Student: The target is a DUF2969 domain-containing protein from Lacticaseibacillus.

Target sequence: MAKERNIKVTQADETRNGHTVSVLKIGDREIGFIEPDGTRFSAFVAGSTKPNRFKTLDAAVNALIAEYHLHQG

Starting minibinder: MSARARAREHRRLVRRNRRLLRRMKREAERLEGFMSPREAENLYGAVDALLGILDEADDLRAVIAMIEEALRRLQAVQRRAAQ

Predicted starting complex, target first:
């Protein structure tokens, strides 16, 4: 029961192409990354080049988590 | 459409979709016995995450698309329960 809803998402900053981004992983698997975008945050699902923008980092994180859940078989 | 009209529509969509997500969560709880542990984790995880972002998205189109996918999954469970 606890295991069903308690995935462990890690978030760590990395430098990519001269920019600091927040990378989200589950275990060793990257699920996406977030890049600051002016006053907003652009969330990129792993393997995607088209971001979705959010007002806060926390919202961008939750968006990537939602995408992860929706793309699990 | 003016900026003010766009802002009002945005807030309306947020309220509508928040109510929908809350209804989906209640329905998923009623149907938990018809889902595998993995299905339940994915549906609850998506709904909870989506509830956390509705006020914060600049463009709701992607968020609404995710809500619609979660709804499709819930409806599949509903159909299974009706068999």

Tutor: The structures here are modelled, and every effect on binding is a prediction rather than a measurement.

Student: Will G45A/E56D/R73I let the binder engage the target more strongly?

Tutor: No, about as strongly in the prediction, so the start remains the running best. Binder A45 rests against target H69, and D56 keeps the backbone hydrogen bond to target K55 while adding a bond to T56. However, I73 gives up the arginine's hydrogen bonds to the target backbone at H69 and L70. The gains and losses may cancel.

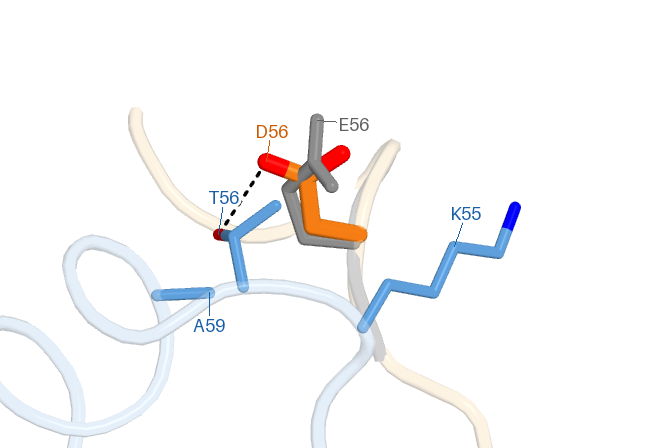
E56D beside target K55, T56 and A59, with the old side chain gray, the new one orange and target residues blue. Throughout, dashed lines are the polar contacts of just the one model drawn; the discussion ignores those that don't recur across predictions.

Student: Does N42S/L50F weaken or strengthen the association?

Tutor: It is predicted to weaken it greatly. In the running best, N42 hydrogen-bonds to target H69, and L50 lies against target A66. The variant cannot be placed reliably, so a serine too short to reach or a phenylalanine too bulky to fit is only a guess.

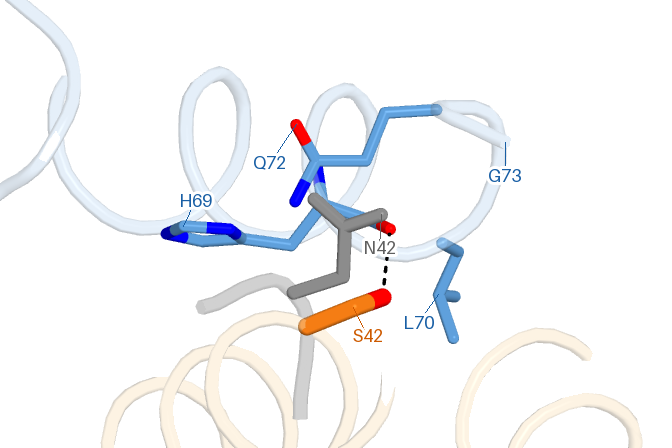
N42S with target H69, L70, Q72 and G73.

Student: Does N42R/A49G/I53V retain, exceed or fall short of the running best's binding?

Tutor: Its computed binding falls short. Binder R42 bonds to the backbone of target Q72 in place of H69, while V53 keeps the isoleucine's partners. G49 loses the alanine's packing against target N62 and A66. Glycine also tends to destabilize helices, making it a plausible cause, though this round does not isolate it.

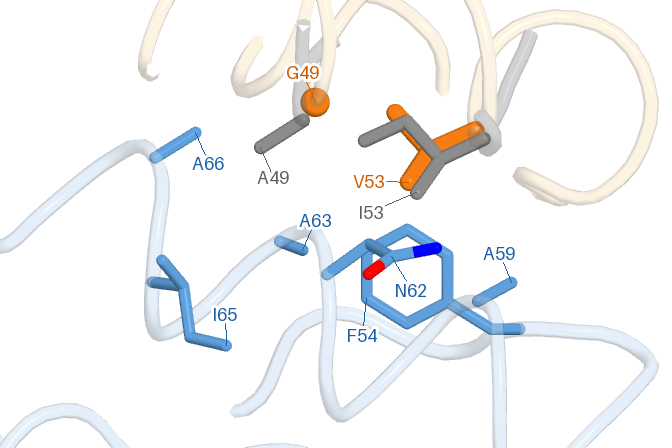
I53V and A49G among target A59, N62, A63 and A66.

Student: I'm deciding whether to order Y44P. Does it bind better or worse than the running best?

Tutor: Neither, it's expected to be about the same. Proline touches target R5 as the tyrosine does. Elsewhere, binder E41 and I53 pick up target I7 and F54 respectively, while R73 loses its bond to target H69. The aromatic ring seems dispensable.

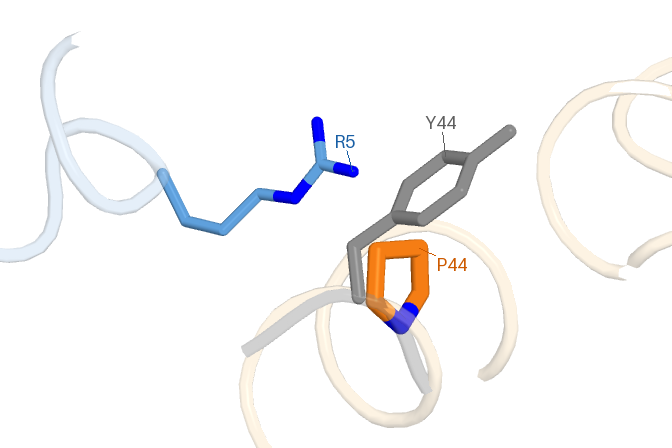
Y44P next to target R5.

Student: Tell me whether N42R/E69R gains or loses affinity.

Tutor: Neither; predicted affinity is essentially unchanged. Binder R69 stays against target L70 and adds a salt bridge to E67 and a hydrogen bond to H71. R42 loses the asparagine's hold on target H69, which may offset those additions.

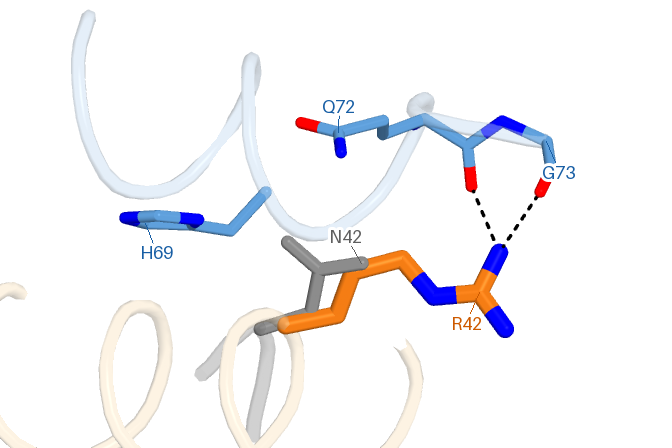
N42R near target H69, Q72 and G73.

Student: Relative to the running best, is Y44F/E56L a tighter or a looser binder?

Tutor: Tighter, as modelled, and it becomes the running best. Binder F44 has no lasting contact where the tyrosine touches target R5. In the binder's loop, L56 keeps the backbone bond to target K55 and the packing against A59. These contacts don't explain the gain, and neither change can take the credit alone.

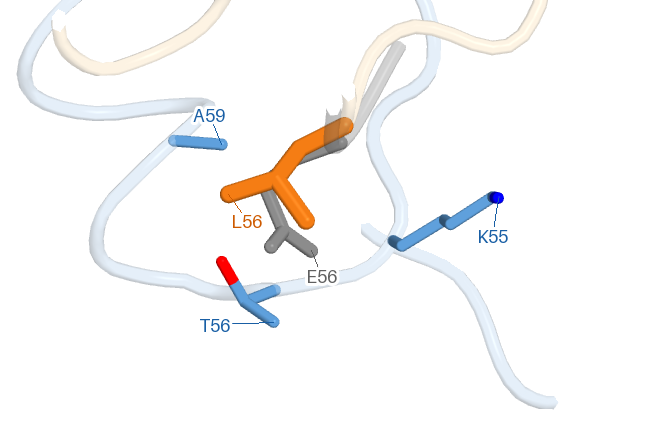
E56L alongside target K55, T56 and A59.

Student: Will D58K/M66V let this new running best engage the target more strongly?

Tutor: No, far less strongly, by the prediction. Binder D58, in the loop, forms salt bridges with target R40 and R53 and a backbone bond with R53. Lysine loses these and puts a positive charge beside R40. V66 keeps the methionine's contacts with target E67 and L70, so the charge reversal is the likelier cause.

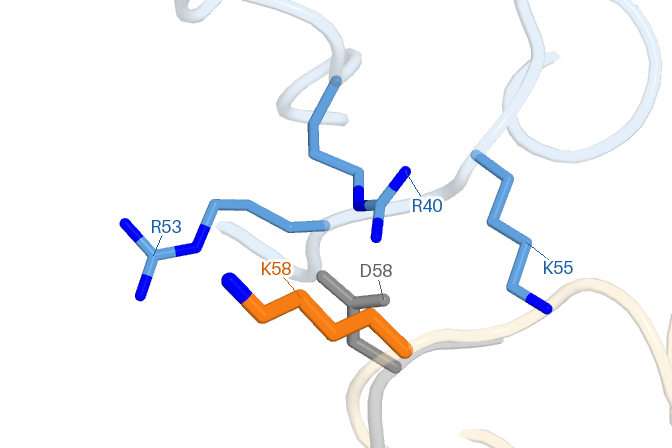
D58K with target R40, R53 and K55.

Student: Does G45D/L56I/D58S weaken or strengthen the association?

Tutor: It weakens the computed association sharply. No dependable bound arrangement emerges, so the new contacts are unknown. Serine removes the charge that binder D58 offers target R40 and R53, and D45 adds a side chain near target H69, but any of the changes could contribute.

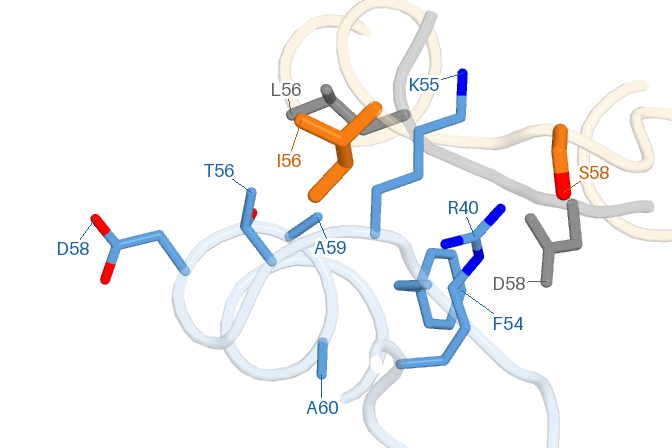
L56I and D58S laid onto the earlier design's pose, near target R40, F54, K55 and A59.

Student: Does I53V alone retain, exceed or fall short of the running best's binding?

Tutor: It is predicted to retain it, so isoleucine stays. From the binder's second helix, I53 meets target F54, A59, N62 and A63. Valine, one carbon smaller, lets go of A59 and keeps the rest at no apparent cost.

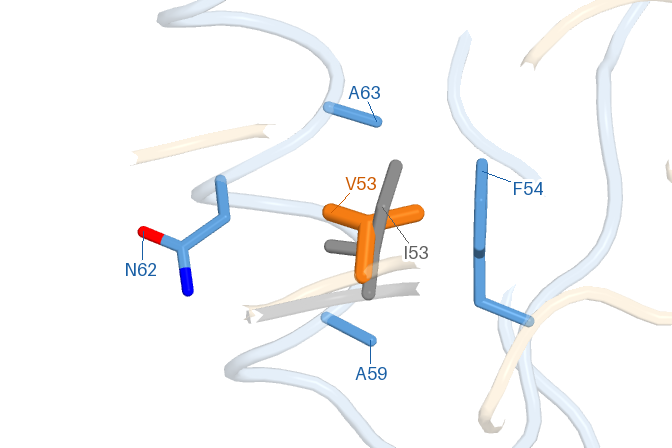
I53V facing target F54, A59, N62 and A63.

Student: Suppose I order I53A. Does it bind better or worse?

Tutor: Better; predicted binding improves greatly, and A53 is carried forward. Of the isoleucine's partners, alanine keeps only target A63, while binder A49 now reaches target I65. Perhaps a branched side chain, whether isoleucine or valine, holds the helices apart, and alanine lets them settle together. Alanine also favors helix formation more than either.

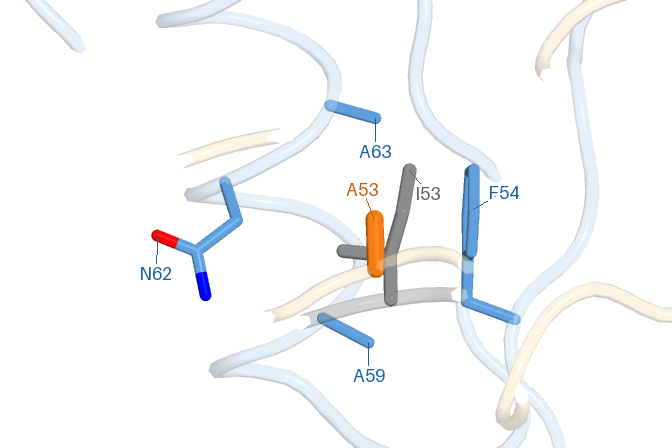
I53A facing target F54, A59, N62 and A63.

Student: Does A46S/A57K/R73M gain or lose affinity?

Tutor: It loses a great deal of predicted affinity. Binder S46 still meets target L70, but K57 abandons the alanine's contact with target F54 and sits near the positive R40 and K55. M73 cannot make the arginine's hydrogen bonds to the target backbone, and binder N42 and D58 also lose bonds. Since an earlier round tolerates losing R73, A57K is the stronger suspect.

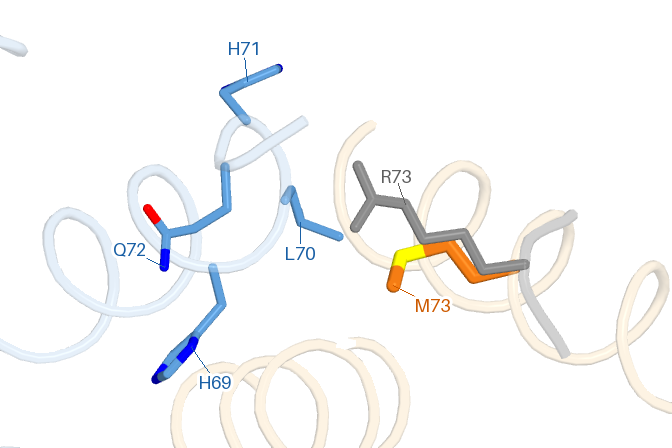
R73M beside target H69, L70, H71 and Q72.

Student: Is G45A/D58E/V63L tighter or looser than the running best?

Tutor: Much looser, as computed. Binder A45 gains packing against target H69, and L63 touches target F54 as the valine does. E58 keeps its links to target R53 but loses R40. That suggests side-chain length matters here as well as charge, although the added bulk at the other positions may share the blame.

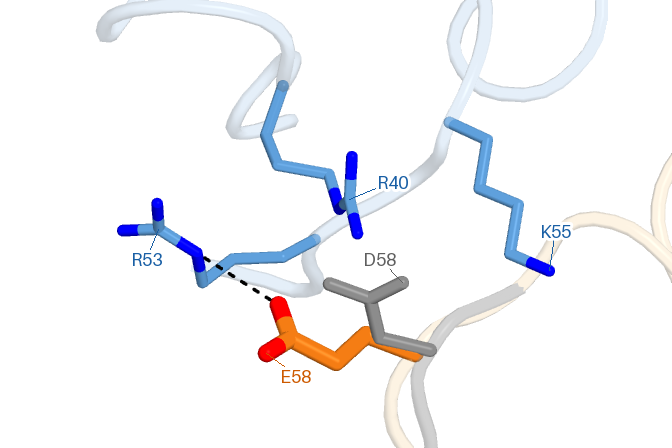
D58E with target R40, R53 and K55.

Student: Will E41R/L56E/A62P let the binder engage the target more strongly?

Tutor: Yes, more strongly in the prediction, and all three changes join the running best. Binder R41 touches target R5 as well as I7, and P62 rests on target N52, which the alanine only grazes. Binder R38 and N42 gain bonds to the backbone of target G73. E56 loses packing against target K55 and T56 but keeps its backbone bond. Which change drives the gain is unresolved.

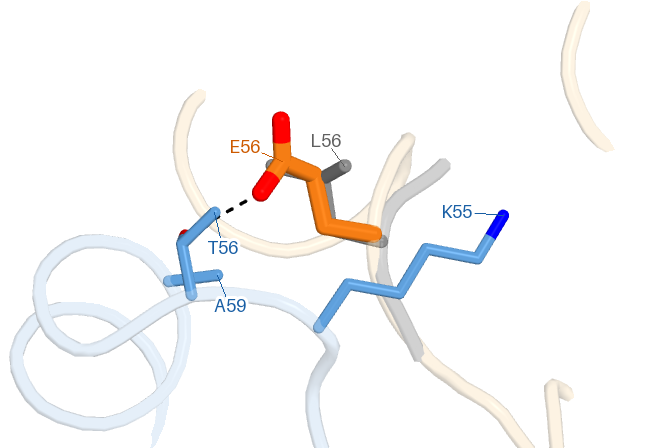
L56E alongside target K55, T56 and A59.

Student: Does E32D weaken or strengthen the association?

Tutor: It is expected to do neither, so E32 stays. The shorter acid keeps this binder loop's salt bridge to target R5 and adds one to K3. Salt bridges near a protein's surface compete with water, which may be why the addition brings so little.

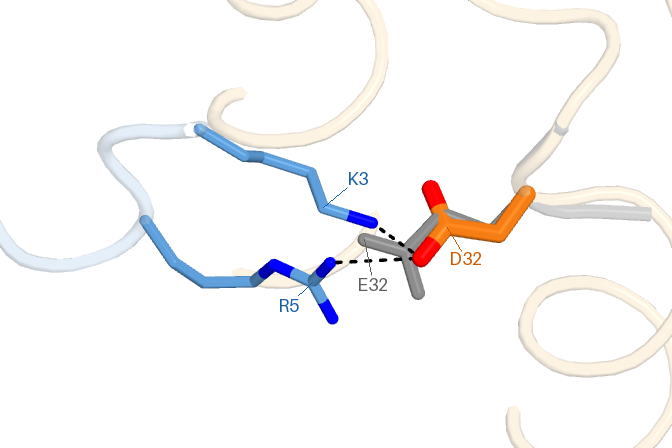
E32D near target K3 and R5.

Student: Does A40Q/L50K/E69T retain, exceed or fall short of the running best's binding?

Tutor: Its modelled binding falls far short. Binder Q40 gains a hydrogen bond to target K3, but T69 loses the glutamate's bond to target H71, and N42 lets go of target G73. K50 replaces leucine against target A66, and holding a charge against that nonpolar residue is probably costly, though this change is not isolated.

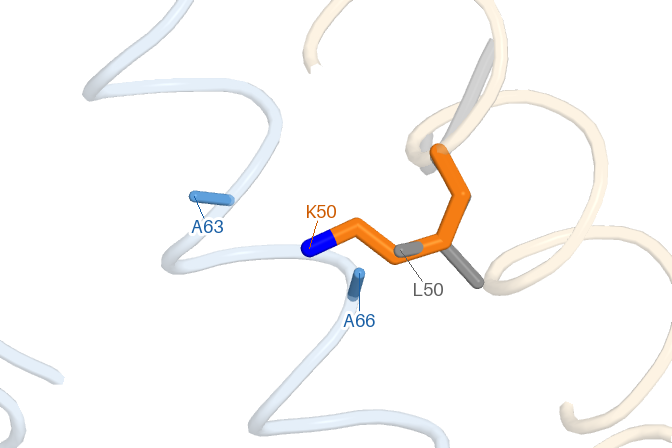
L50K opposite target A63 and A66.

Student: I'm considering ordering M66Q. Does it bind better or worse?

Tutor: Neither, the prediction is about the same. From the binder's third helix, methionine lies against target A66, E67 and L70. Glutamine keeps L70 and hydrogen-bonds to E67, apparently an even trade of packing for a polar contact.

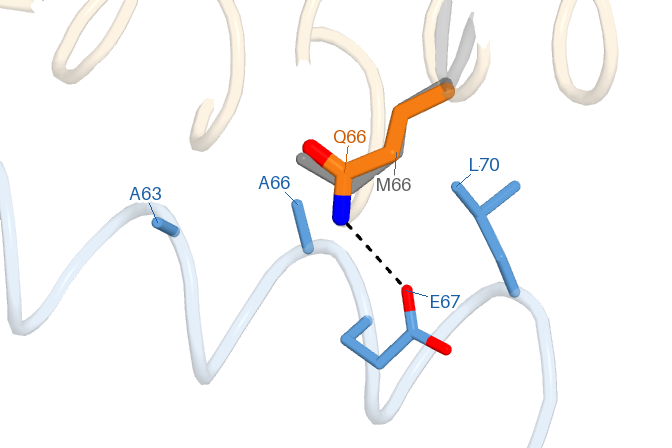
M66Q among target A63, A66, E67 and L70.

Student: Tell me whether E56Y gains or loses affinity.

Tutor: Neither; computed affinity holds about level. Tyrosine adds packing against target K55 and T56, while keeping the contact with A59 and the backbone bond to K55. That bond needs no particular side chain, which may explain the tolerance.

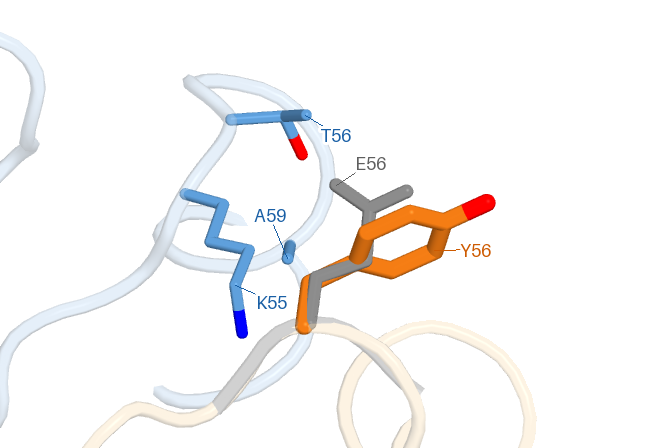
E56Y beside target K55, T56 and A59.

Student: Is A49S/E56H a tighter or a looser binder?

Tutor: Neither; predicted affinity roughly matches the running best. Binder S49 appears small enough to take the alanine's place against target N62, I65 and A66. H56 preserves the backbone bond to target K55 and adds contact with T56.

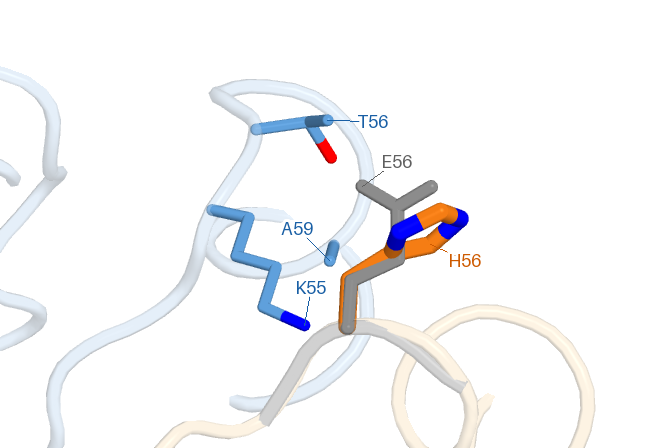
E56H beside target K55, T56 and A59.

Student: Will A46L/E56Y let the binder engage the target more strongly?

Tutor: No, about as strongly, as modelled. Binder L46 reaches target A66 in addition to L70, and Y56 again spreads over target K55 and T56. Meanwhile, binder R38 and N42 lose their bonds to target G73, possibly cancelling any benefit.

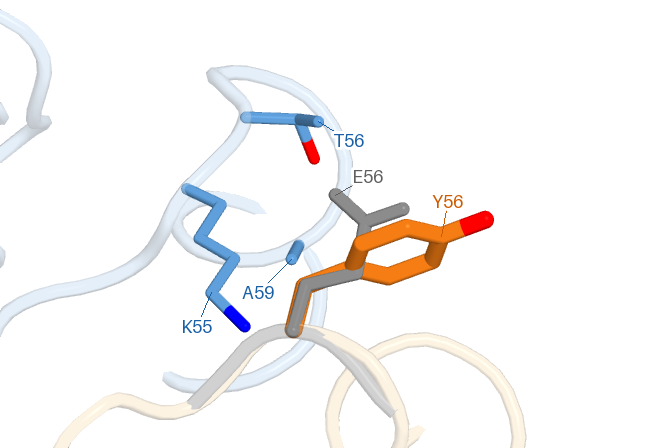
E56Y with target K55, T56 and A59.

Student: Which design is best overall?

Tutor: The one that carries E41R/Y44F/I53A/A62P, with position 56 back at its original glutamate. It is predicted to bind far better than the start, and its interface is modelled with confidence.

Final sequence: MSARARAREHRRLVRRNRRLLRRMKREAERLEGFMSPREARNLFGAVDALLGALDEADDLRPVIAMIEEALRRLQAVQRRAAQ

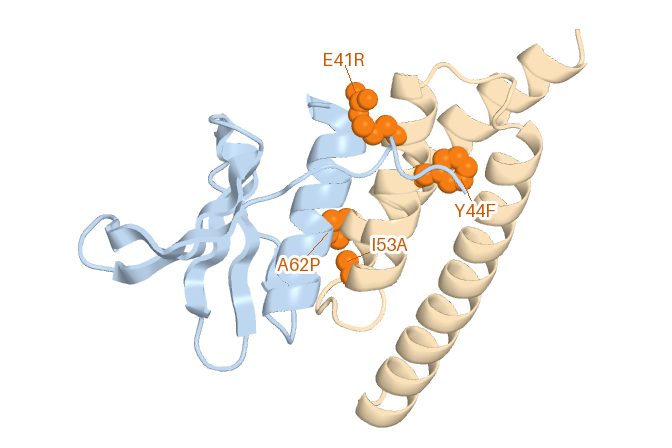
The final complex, with the target pale blue, the binder pale orange and side chains that differ from the start as orange spheres.

Student: What does this target want from a binder?

Tutor: The predictions favor small side chains where the binder's second helix meets target N62 to A66. Alanine at binder position 53 is the clearest case, outperforming both isoleucine and valine. Alanine or serine suits 49, and leucine suits 50.

In the binder's loop, they favor alanine at 57 against target F54, and aspartate at 58, which pairs with target R40 and bonds to the backbone of R53. Position 56 accepts varied side chains while its backbone holds target K55.

Around the end of the target's helix, binder N42 and R73 supply hydrogen bonds, and A46, M66 and E69 surround target L70, though each can be replaced in some variant without a net predicted loss. Binder R41, F44 and P62 belong to favored combinations, but their separate worth is unknown.

The predictions argue against replacing binder D58, even with glutamate, and against phenylalanine or lysine at 50, lysine at 57 and glycine at 49. Each of those warnings is inferred from rounds with several changes at once.